Designing a nanobody against a nucleotidyl transferase domain protein

The target was a polymerase nucleotidyl transferase domain-containing protein from Micromonosporaceae.

Target sequence: MTYAALLARAEADPDVVGVILSGSKARGTDGPHSDWDVHVVVREQTPRWTGSHTRELDTAVLTLAALADVSDRWARYAYRGAVVLLDRGGIAELVHAQATLSPAEVDPFVREELDGYINFVYRAAKSRRDGHHDLARLDELEAGPWFLWTLFALYGRVRPYNKYLRWELDNHPLPAPWTFERLVSTPSAVFTDLERLARSRGYGDVFDAWEDLDLLR

Starting nanobody, numbered sequentially along the chain: QVQLVESGGGLVQAGDSLRVSCAGSGFFSKMRAMGWFRQAPGKEREFVASITLYGGTNYADSVRGRFTISRDNAESMMYLQMNSLKPEDTAVYYCAAAKIRSRGGDGPEDYDYWGQGTQVTVSS

In silico complex, binder last:
Amino acid sequence: MTYAALLARAEADPDVVGVILSGSKARGTDGPHSDWDVHVVVREQTPRWTGSHTRELDTAVLTLAALADVSDRWARYAYRGAVVLLDRGGIAELVHAQATLSPAEVDPFVREELDGYINFVYRAAKSRRDGHHDLARLDELEAGPWFLWTLFALYGRVRPYNKYLRWELDNHPLPAPWTFERLVSTPSAVFTDLERLARSRGYGDVFDAWEDLDLLR
Amino acid sequence: QVQLVESGGGLVQAGDSLRVSCAGSGFFSKMRAMGWFRQAPGKEREFVASITLYGGTNYADSVRGRFTISRDNAESMMYLQMNSLKPEDTAVYYCAAAKIRSRGGDGPEDYDYWGQGTQVTVSS
């Protein structure tokens, strides 16, 4: 089934309440080999609509209730920069809710991710102090995802997939010093800047619960 | 010195619920990872559930949806609520704690402090 045929079929079926284009085609970052990534939103699960994965077209089928559910945080970035092609009631609002963190989501999420970041850069620093630079490098690699989740959550944003990180910053820059180059640097190198930001947002207690962070300063 | 003491084990019927508790002393509020492990006779100690200082949880697949881990840092308590118990859940349940967390918190080597265990027996 082609992209054009999929859209025509969805438009003709009243059980389809939404069609969403995501991925590189939606973001304008596509090349000659890019696939179409389409989400078909149905009111209720139906055998007429099932997901498919071809070389040219990836189709995800979900219910309206599944689109409203924000609990799968990793899946949410798919909706950032997405284009709503069909909206038979409330689809644009649900896409926006997926693509951003609500204020109620931010506080508990930042606390968990920030503590995880501190934990792994602290482990890396201890390994370096003890001369175990290979172990320190492994802990720096583990700290990276915690850093990115923390940083974007501090700005109320869902973390980009790695391949779209530059696109996200080109279109929706973060304030200094959070350039693309800074974000892909060694996670322990950003500790002082991240601490300053997090304390300014009221998360100083997460740092103060640690007995000794001098290795990181 | 950190000490961990489990309680609340016992004999129950399949389908029943039971809550086991872990009381901590010493540096309980400094434990960035806590967890429950279990050991049936003749088997290795296996991961059940873990919880981070700020409430991130992980569960073994065999208990996901049936068991709930929680902690009360102010009271130095950790809990495991076990619902829909099965005979295969029969084991000694151990609480464990670590000052520094590992990614999943699902290996016994990730933990520094252990309790003596509490027996849970589920009859058919």
């Amino acid at each position: 089934m082609t992209y054009a045929a999929l859209l025509a079929r969805a438009e003709a079926d009243p059980d389809v309440v939404g069609v969403i284009l995501s991925g590189s085609k939606a973001r304008g970052t596509d090349g000659p080999h890019s696939d179409w990534d389409v989400h078909v939103v149905v009111r209720e699960q139906t055998p007429r609509w099932t997901g498919s994965h071809t070389r040219e077209l990836d189709t995800a089928v979900l219910t309206l209730a599944a689109l409203a559910d924000v609990s799968d945080r990793w899946a949410r970035y798919a909706y950032r920069g997405a284009v709503v092609l069909l909206d038979r009631g409330g689809i644009a609002e649900l896409v926006h809710a997926q693509a951003t963190l609500s204020p109620a989501e931010v506080d508990p999420f930042v606390r968990e991710e920030l503590d995880g970041y501190i934990n792994f850069v602290y482990r890396a620093a201890k390994s370096r102090r003890d001369g175990h630079h290979d172990l320190a490098r492994l802990d720096e690699l583990e700290a990276g995802p915690w850093f990115l989740w923390t940083l974007f959550a501090l700005y109320g944003r869902v973390r980009p997939y790695n391949k779209y990180l530059r696109w996200e910053l080109d279109n929706h820059p973060l304030p200094a010093p959070w350039t693309f180059e800074r974000l892909v640097s060694t996670p322990s190198a950003v500790f002082t800047d991240l601490e300053r930001l997090a304390r300014s947002r009221g998360y100083g207690d997460v740092f103060d619960a640690w007995e000794d962070l001098d290795l990181l300063r | 010195q950190v000490q961990l003491v489990e309680s609340g084990g016992g004999l129950v019927q399949a389908g029943d619920s039971l809550r086991v508790s872990c009381a901590g002393s010493g540096f309980f509020s400094k434990m960035r990872a806590m967890g429950w492990f279990r050991q049936a006779p003749g088997k290795e100690r296996e991961f059940v559930a873990s919880i981070t200082l700020y409430g991130g949880t992980n569960y073994a697949d065999s208990v996901r949806g049936r068991f709930t881990i929680s902690r009360d840092n102010a009271e130095s308590m950790m809990y495991l609520q076990m619902n829909s118990l099965k005979p295969e859940d029969t084991a000694v349940y151990y609480c464990a704690a670590a000052k520094i967390r590992s990614r999943g918190g699902d290996g016994p080597e990730d933990y520094d402090y252990w309790g003596q265990g509490t027996q849970v027996t589920v009859s058919s």

Every structure and binding outcome described here was computed, not measured.

Round 1 made the replacements R32D, T52V, Y54R and G55A, and the variant was predicted to associate far less readily than the starting design. No reliable pose emerged. Binder Arg32 had formed a salt bridge with target Asp115, and binder Thr52 a hydrogen bond with target Glu112. Reversing that charge and removing that hydroxyl were plausible causes, though neither was tested alone.

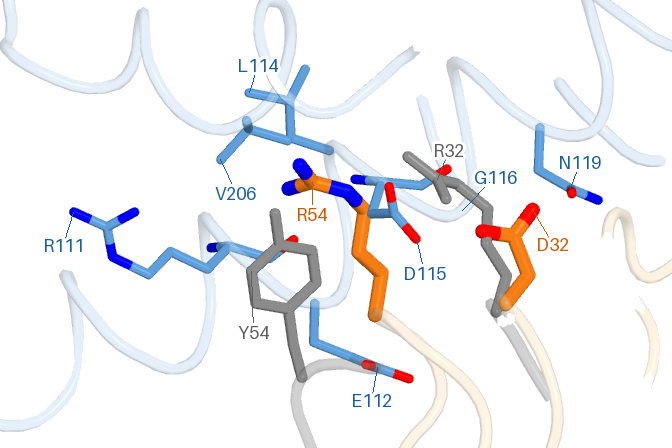
Y54R and R32D overlaid on the earlier pose near target Arg111, Glu112 and Asp115, with old side chains gray, new ones orange and target residues blue. Dashes in these pictures mark polar contacts in a single prediction; the text goes by what most predictions agree on, which may be fewer bonds.

Following Y54F, I100K and R103F in round 2, the target was expected to be bound far worse, and the nanobody could not be placed with confidence. Binder Ile100, in CDR3, had rested against target Tyr122, Arg123 and Trp210, where a lysine may have been unwelcome beside another positive charge.

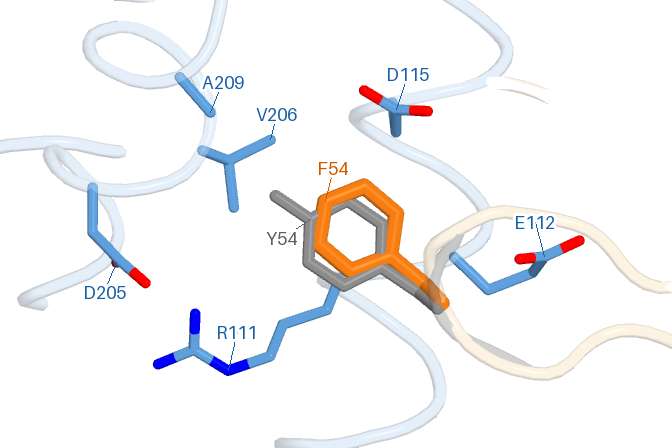
Y54F overlaid on the earlier pose near target Arg111, Asp115 and Val206.

Round 3 combined I100D, R101N and R103K, and the prediction, in short, was far worse. The pose was uncertain. Binder Arg101 had formed salt bridges with target Glu112 and Asp115 and lain against Asn119 and Trp146, which a short, neutral asparagine probably could not reproduce.

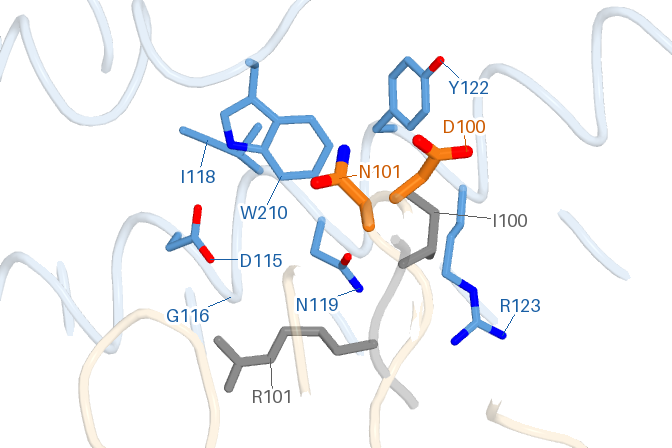
R101N and I100D overlaid on the earlier pose near target Asp115, Asn119 and Trp210.

With Y54F, G55L, R101N and R103L in round 4, the nanobody was modelled as binding far more loosely. Again no dependable pose appeared. Losing binder Arg101 was a suspect, but so were the changes in CDR2, where Tyr54 had leaned on target Arg111, Glu112, Asp115 and Val206.

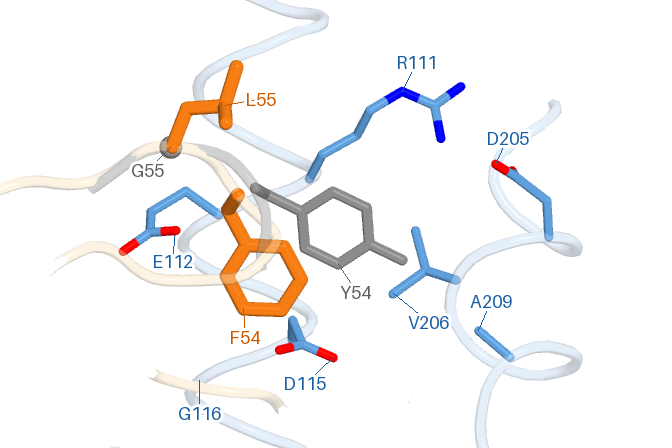
Y54F and G55L overlaid on the earlier pose near target Arg111, Glu112 and Val206.

Introduced in round 5, A33I, G56R, I100L and R101W were a setback for predicted binding. Binder Arg56 gained salt bridges to target Glu112 and Glu113 but approached the target's like-charged Arg73. Binder Leu100 kept the isoleucine's contacts, while Trp101 packed against target Asn119, Phe120 and Trp146 without the arginine's salt bridges, a loss that may have outweighed the gains.

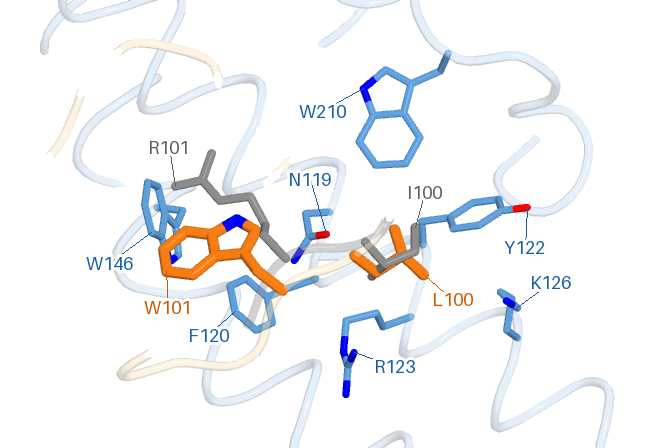
R101W and I100L with target Asn119, Tyr122, Trp146 and Trp210.

Round 6 tried I100F alone, and predicted binding moved upward, making this the running best. Binder Phe100 kept contact with target Tyr122 and Trp210, though not Arg123, and its ring may have suited those aromatic neighbours. Binder Arg101 also gained contact with target Gly116 and a hydrogen bond to the Glu112 backbone.

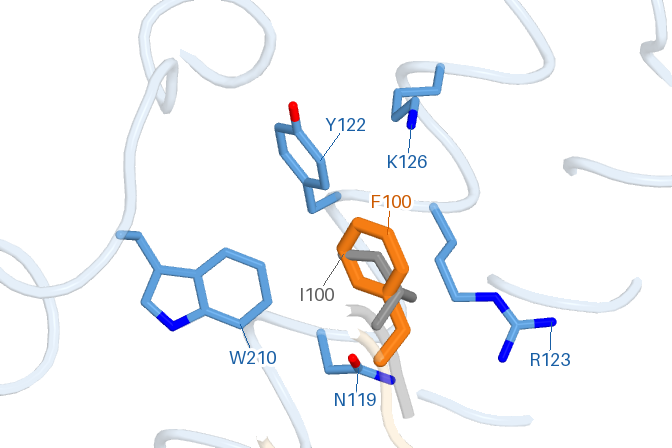
I100F with target Tyr122, Arg123 and Trp210.

The K30R variant of round 7 was predicted to associate about as readily as the running best and was not kept. Both side chains at this CDR1 position formed a salt bridge with target Glu211, suggesting that either positive group served.

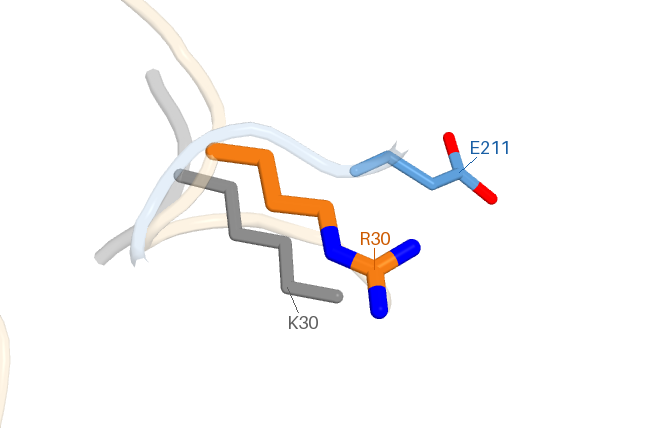
K30R with target Glu211.

After Y54R, F100S and R101S in round 8, the target was expected to be bound far worse. No trustworthy pose was found. The small serines probably gave up much of CDR3's packing along with its salt bridges to target Glu112 and Asp115, although Y54R could also have contributed.

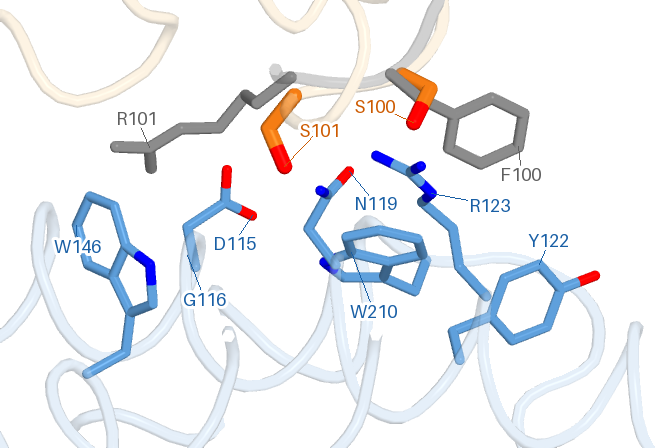
R101S and F100S overlaid on the earlier pose near target Asp115, Tyr122, Trp146 and Trp210.

Round 9 brought L53R, F100L and G104Y, and the prediction, in a word, was better. All three entered the running best. Binder Leu100 still lay against target Tyr122 and Trp210, so a ring was evidently not required. Binder Arg53 grazed target Asp115 and Ala209, perhaps complementing the local negative charge, while binder Tyr104 made no lasting contact. Binder Arg32 gained a hydrogen bond to the target's Ala209 backbone. No single replacement could be credited.

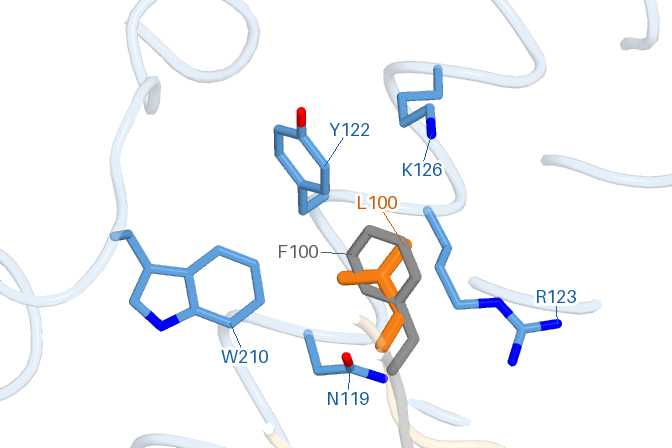
F100L with target Tyr122, Arg123 and Trp210.

With S102D in round 10, the nanobody was modelled as binding more loosely. Binder Ser102 had only brushed target Phe120 and Arg123, and the aspartate added a salt bridge to the latter. However, binder Arg101 lost its hydrogen bond to the target's Glu112 backbone, so the new pairing may have come at the cost of disturbing the loop.

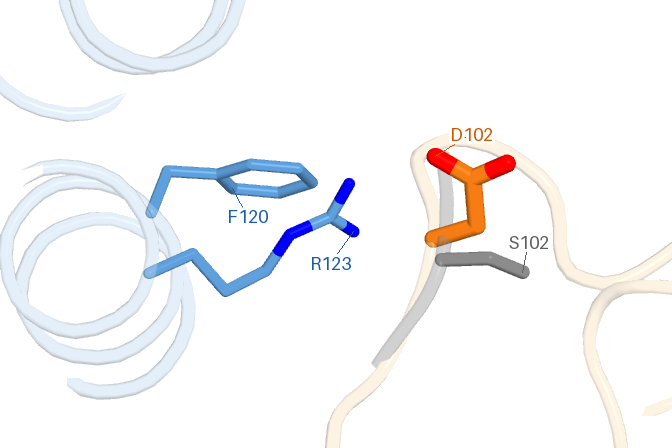
S102D with target Phe120 and Arg123.

Introduced alone in round 11, R101W was a large setback for predicted binding. The tryptophan kept the packing against target Asn119 and Trp146 and the backbone hydrogen bonds to Asn119 and Arg123. It lost the salt bridges to Glu112 and Asp115 and the hydrogen bond to the Glu112 backbone, suggesting that bulk could not substitute for arginine's charged tip.

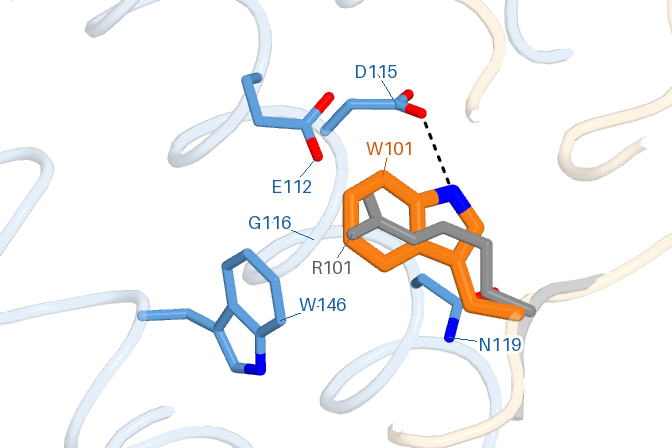
R101W with target Glu112, Asp115, Asn119 and Trp146.

Round 12 tried S29N, T52S and G56S, and predicted binding stayed roughly level, leaving the running best unchanged. Binder Ser52 preserved the hydrogen bond to target Glu112, and binder Ser56 settled against the same residue, while Asn29 stayed off the target. Binder Arg101 lost its bonds to target Asp115 and the Glu112 backbone at no evident net cost.

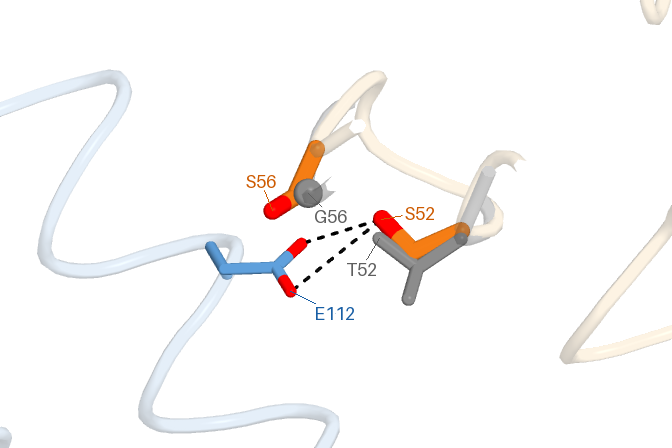
T52S and G56S with target Glu112.

The S102L variant of round 13 was predicted to associate far less readily. It gave no reliable pose to inspect. Since both aspartate and leucine fared worse than serine, this spot beside target Phe120 and Arg123 may have had little room for a larger side chain.

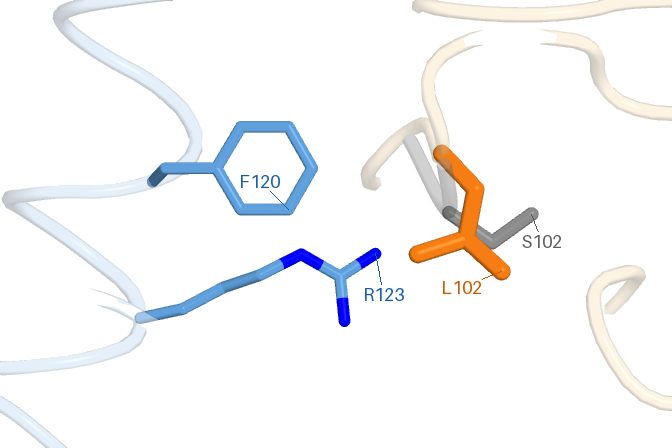
S102L with target Phe120 and Arg123.

Following R32H, G56H and R103H in round 14, the target was expected to be bound far worse. Binder His32 hydrogen-bonded to target Asp115 instead of the Ala209 backbone, and binder His56 lay against target Glu112. Binder His103 lost the arginine's salt bridge to target Glu142. Trading two arginines for mostly neutral histidines probably weakened the match to this acidic surface.

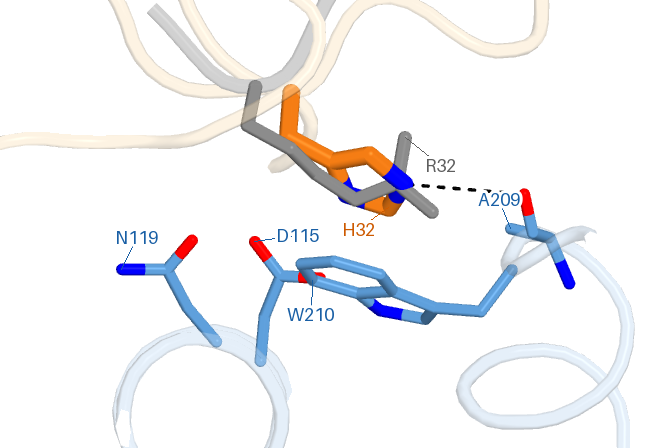
R32H with target Asp115, Ala209 and Trp210.

Round 15 tested T52D, and the computed verdict was far worse. The pose became uncertain. Binder Thr52 had hydrogen-bonded to target Glu112, which a negatively charged aspartate would probably repel.

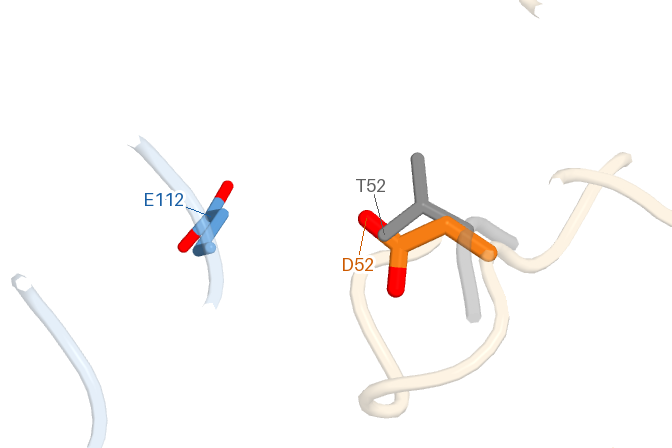
T52D with target Glu112.

With A33I, M34Y, T52S and R53K in round 16, the nanobody was modelled as binding more tightly and became the running best. Binder Ser52 kept the hydrogen bond to target Glu112, and binder Lys53 still grazed target Asp115 and Ala209. Ile33 and Tyr34, in CDR1, had no persistent target contact. Binder Arg101 lost its bonds to target Asp115 and the Glu112 backbone, and binder Arg32 its bond to target Ala209, so the contacts did not explain the gain.

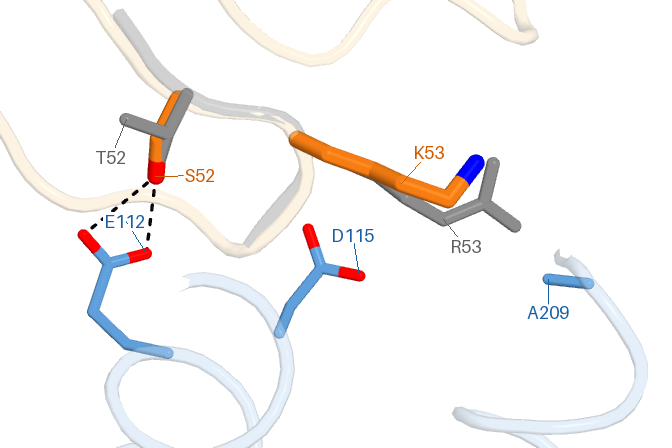
T52S and R53K with target Glu112, Asp115 and Ala209.

Introduced in round 17, G56E, L100V, R101F and S102A were a large setback for predicted binding. No convincing pose remained. Removing binder Arg101's salt bridge to target Glu112 while adding a negative charge near that same glutamate was a plausible cause.

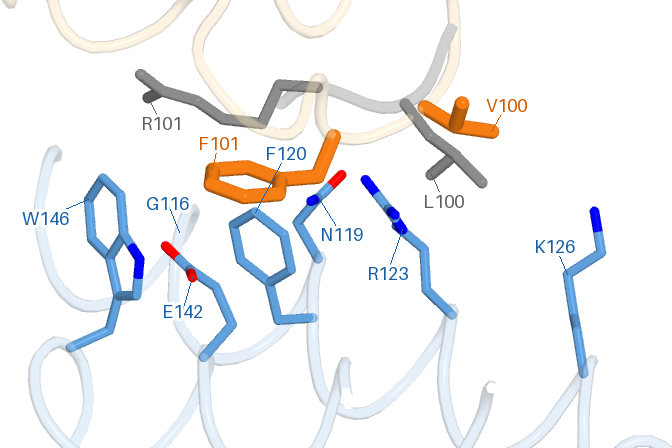
L100V and R101F overlaid on the earlier pose near target Asn119, Arg123 and Trp146.

The overall best was the round 16 design, predicted to bind far better than the start, with a confidently modelled interface. It carried A33I, M34Y, T52S, L53K, I100L and G104Y.

Final sequence: QVQLVESGGGLVQAGDSLRVSCAGSGFFSKMRIYGWFRQAPGKEREFVASISKYGGTNYADSVRGRFTISRDNAESMMYLQMNSLKPEDTAVYYCAAAKLRSRYGDGPEDYDYWGQGTQVTVSS

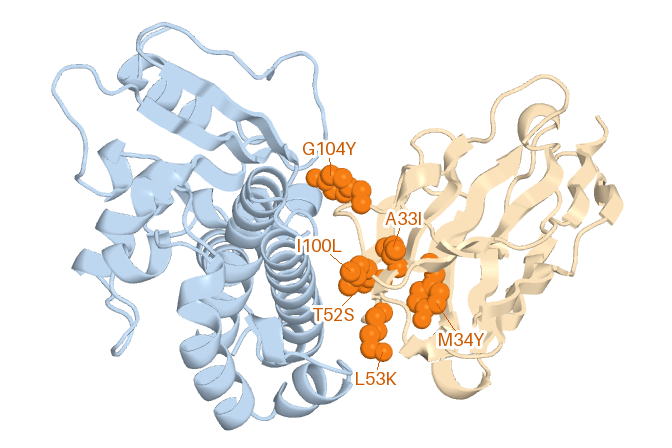
The whole final complex, with the target pale blue, the binder pale orange and side chains that differ from the start as orange spheres.

The predictions favored a binder that met this target's acidic residues with positive charges. Binder Arg101 had the clearest support, pairing with target Glu112 while packing against Asn119 and Trp146. Around it, binder Arg32 paired with target Asp115, binder Arg103 with target Glu142, and lysine or arginine at binder position 30 with target Glu211. The better designs also had a small hydroxyl side chain at 52 for target Glu112, and leucine or phenylalanine at 100 against target Tyr122 and Trp210. They retained Tyr54 against target Arg111 and Val206, although it was never replaced alone.

The predictions disfavored removing binder Arg101, placing an acid at 52, or enlarging Ser102, even when that added a salt bridge.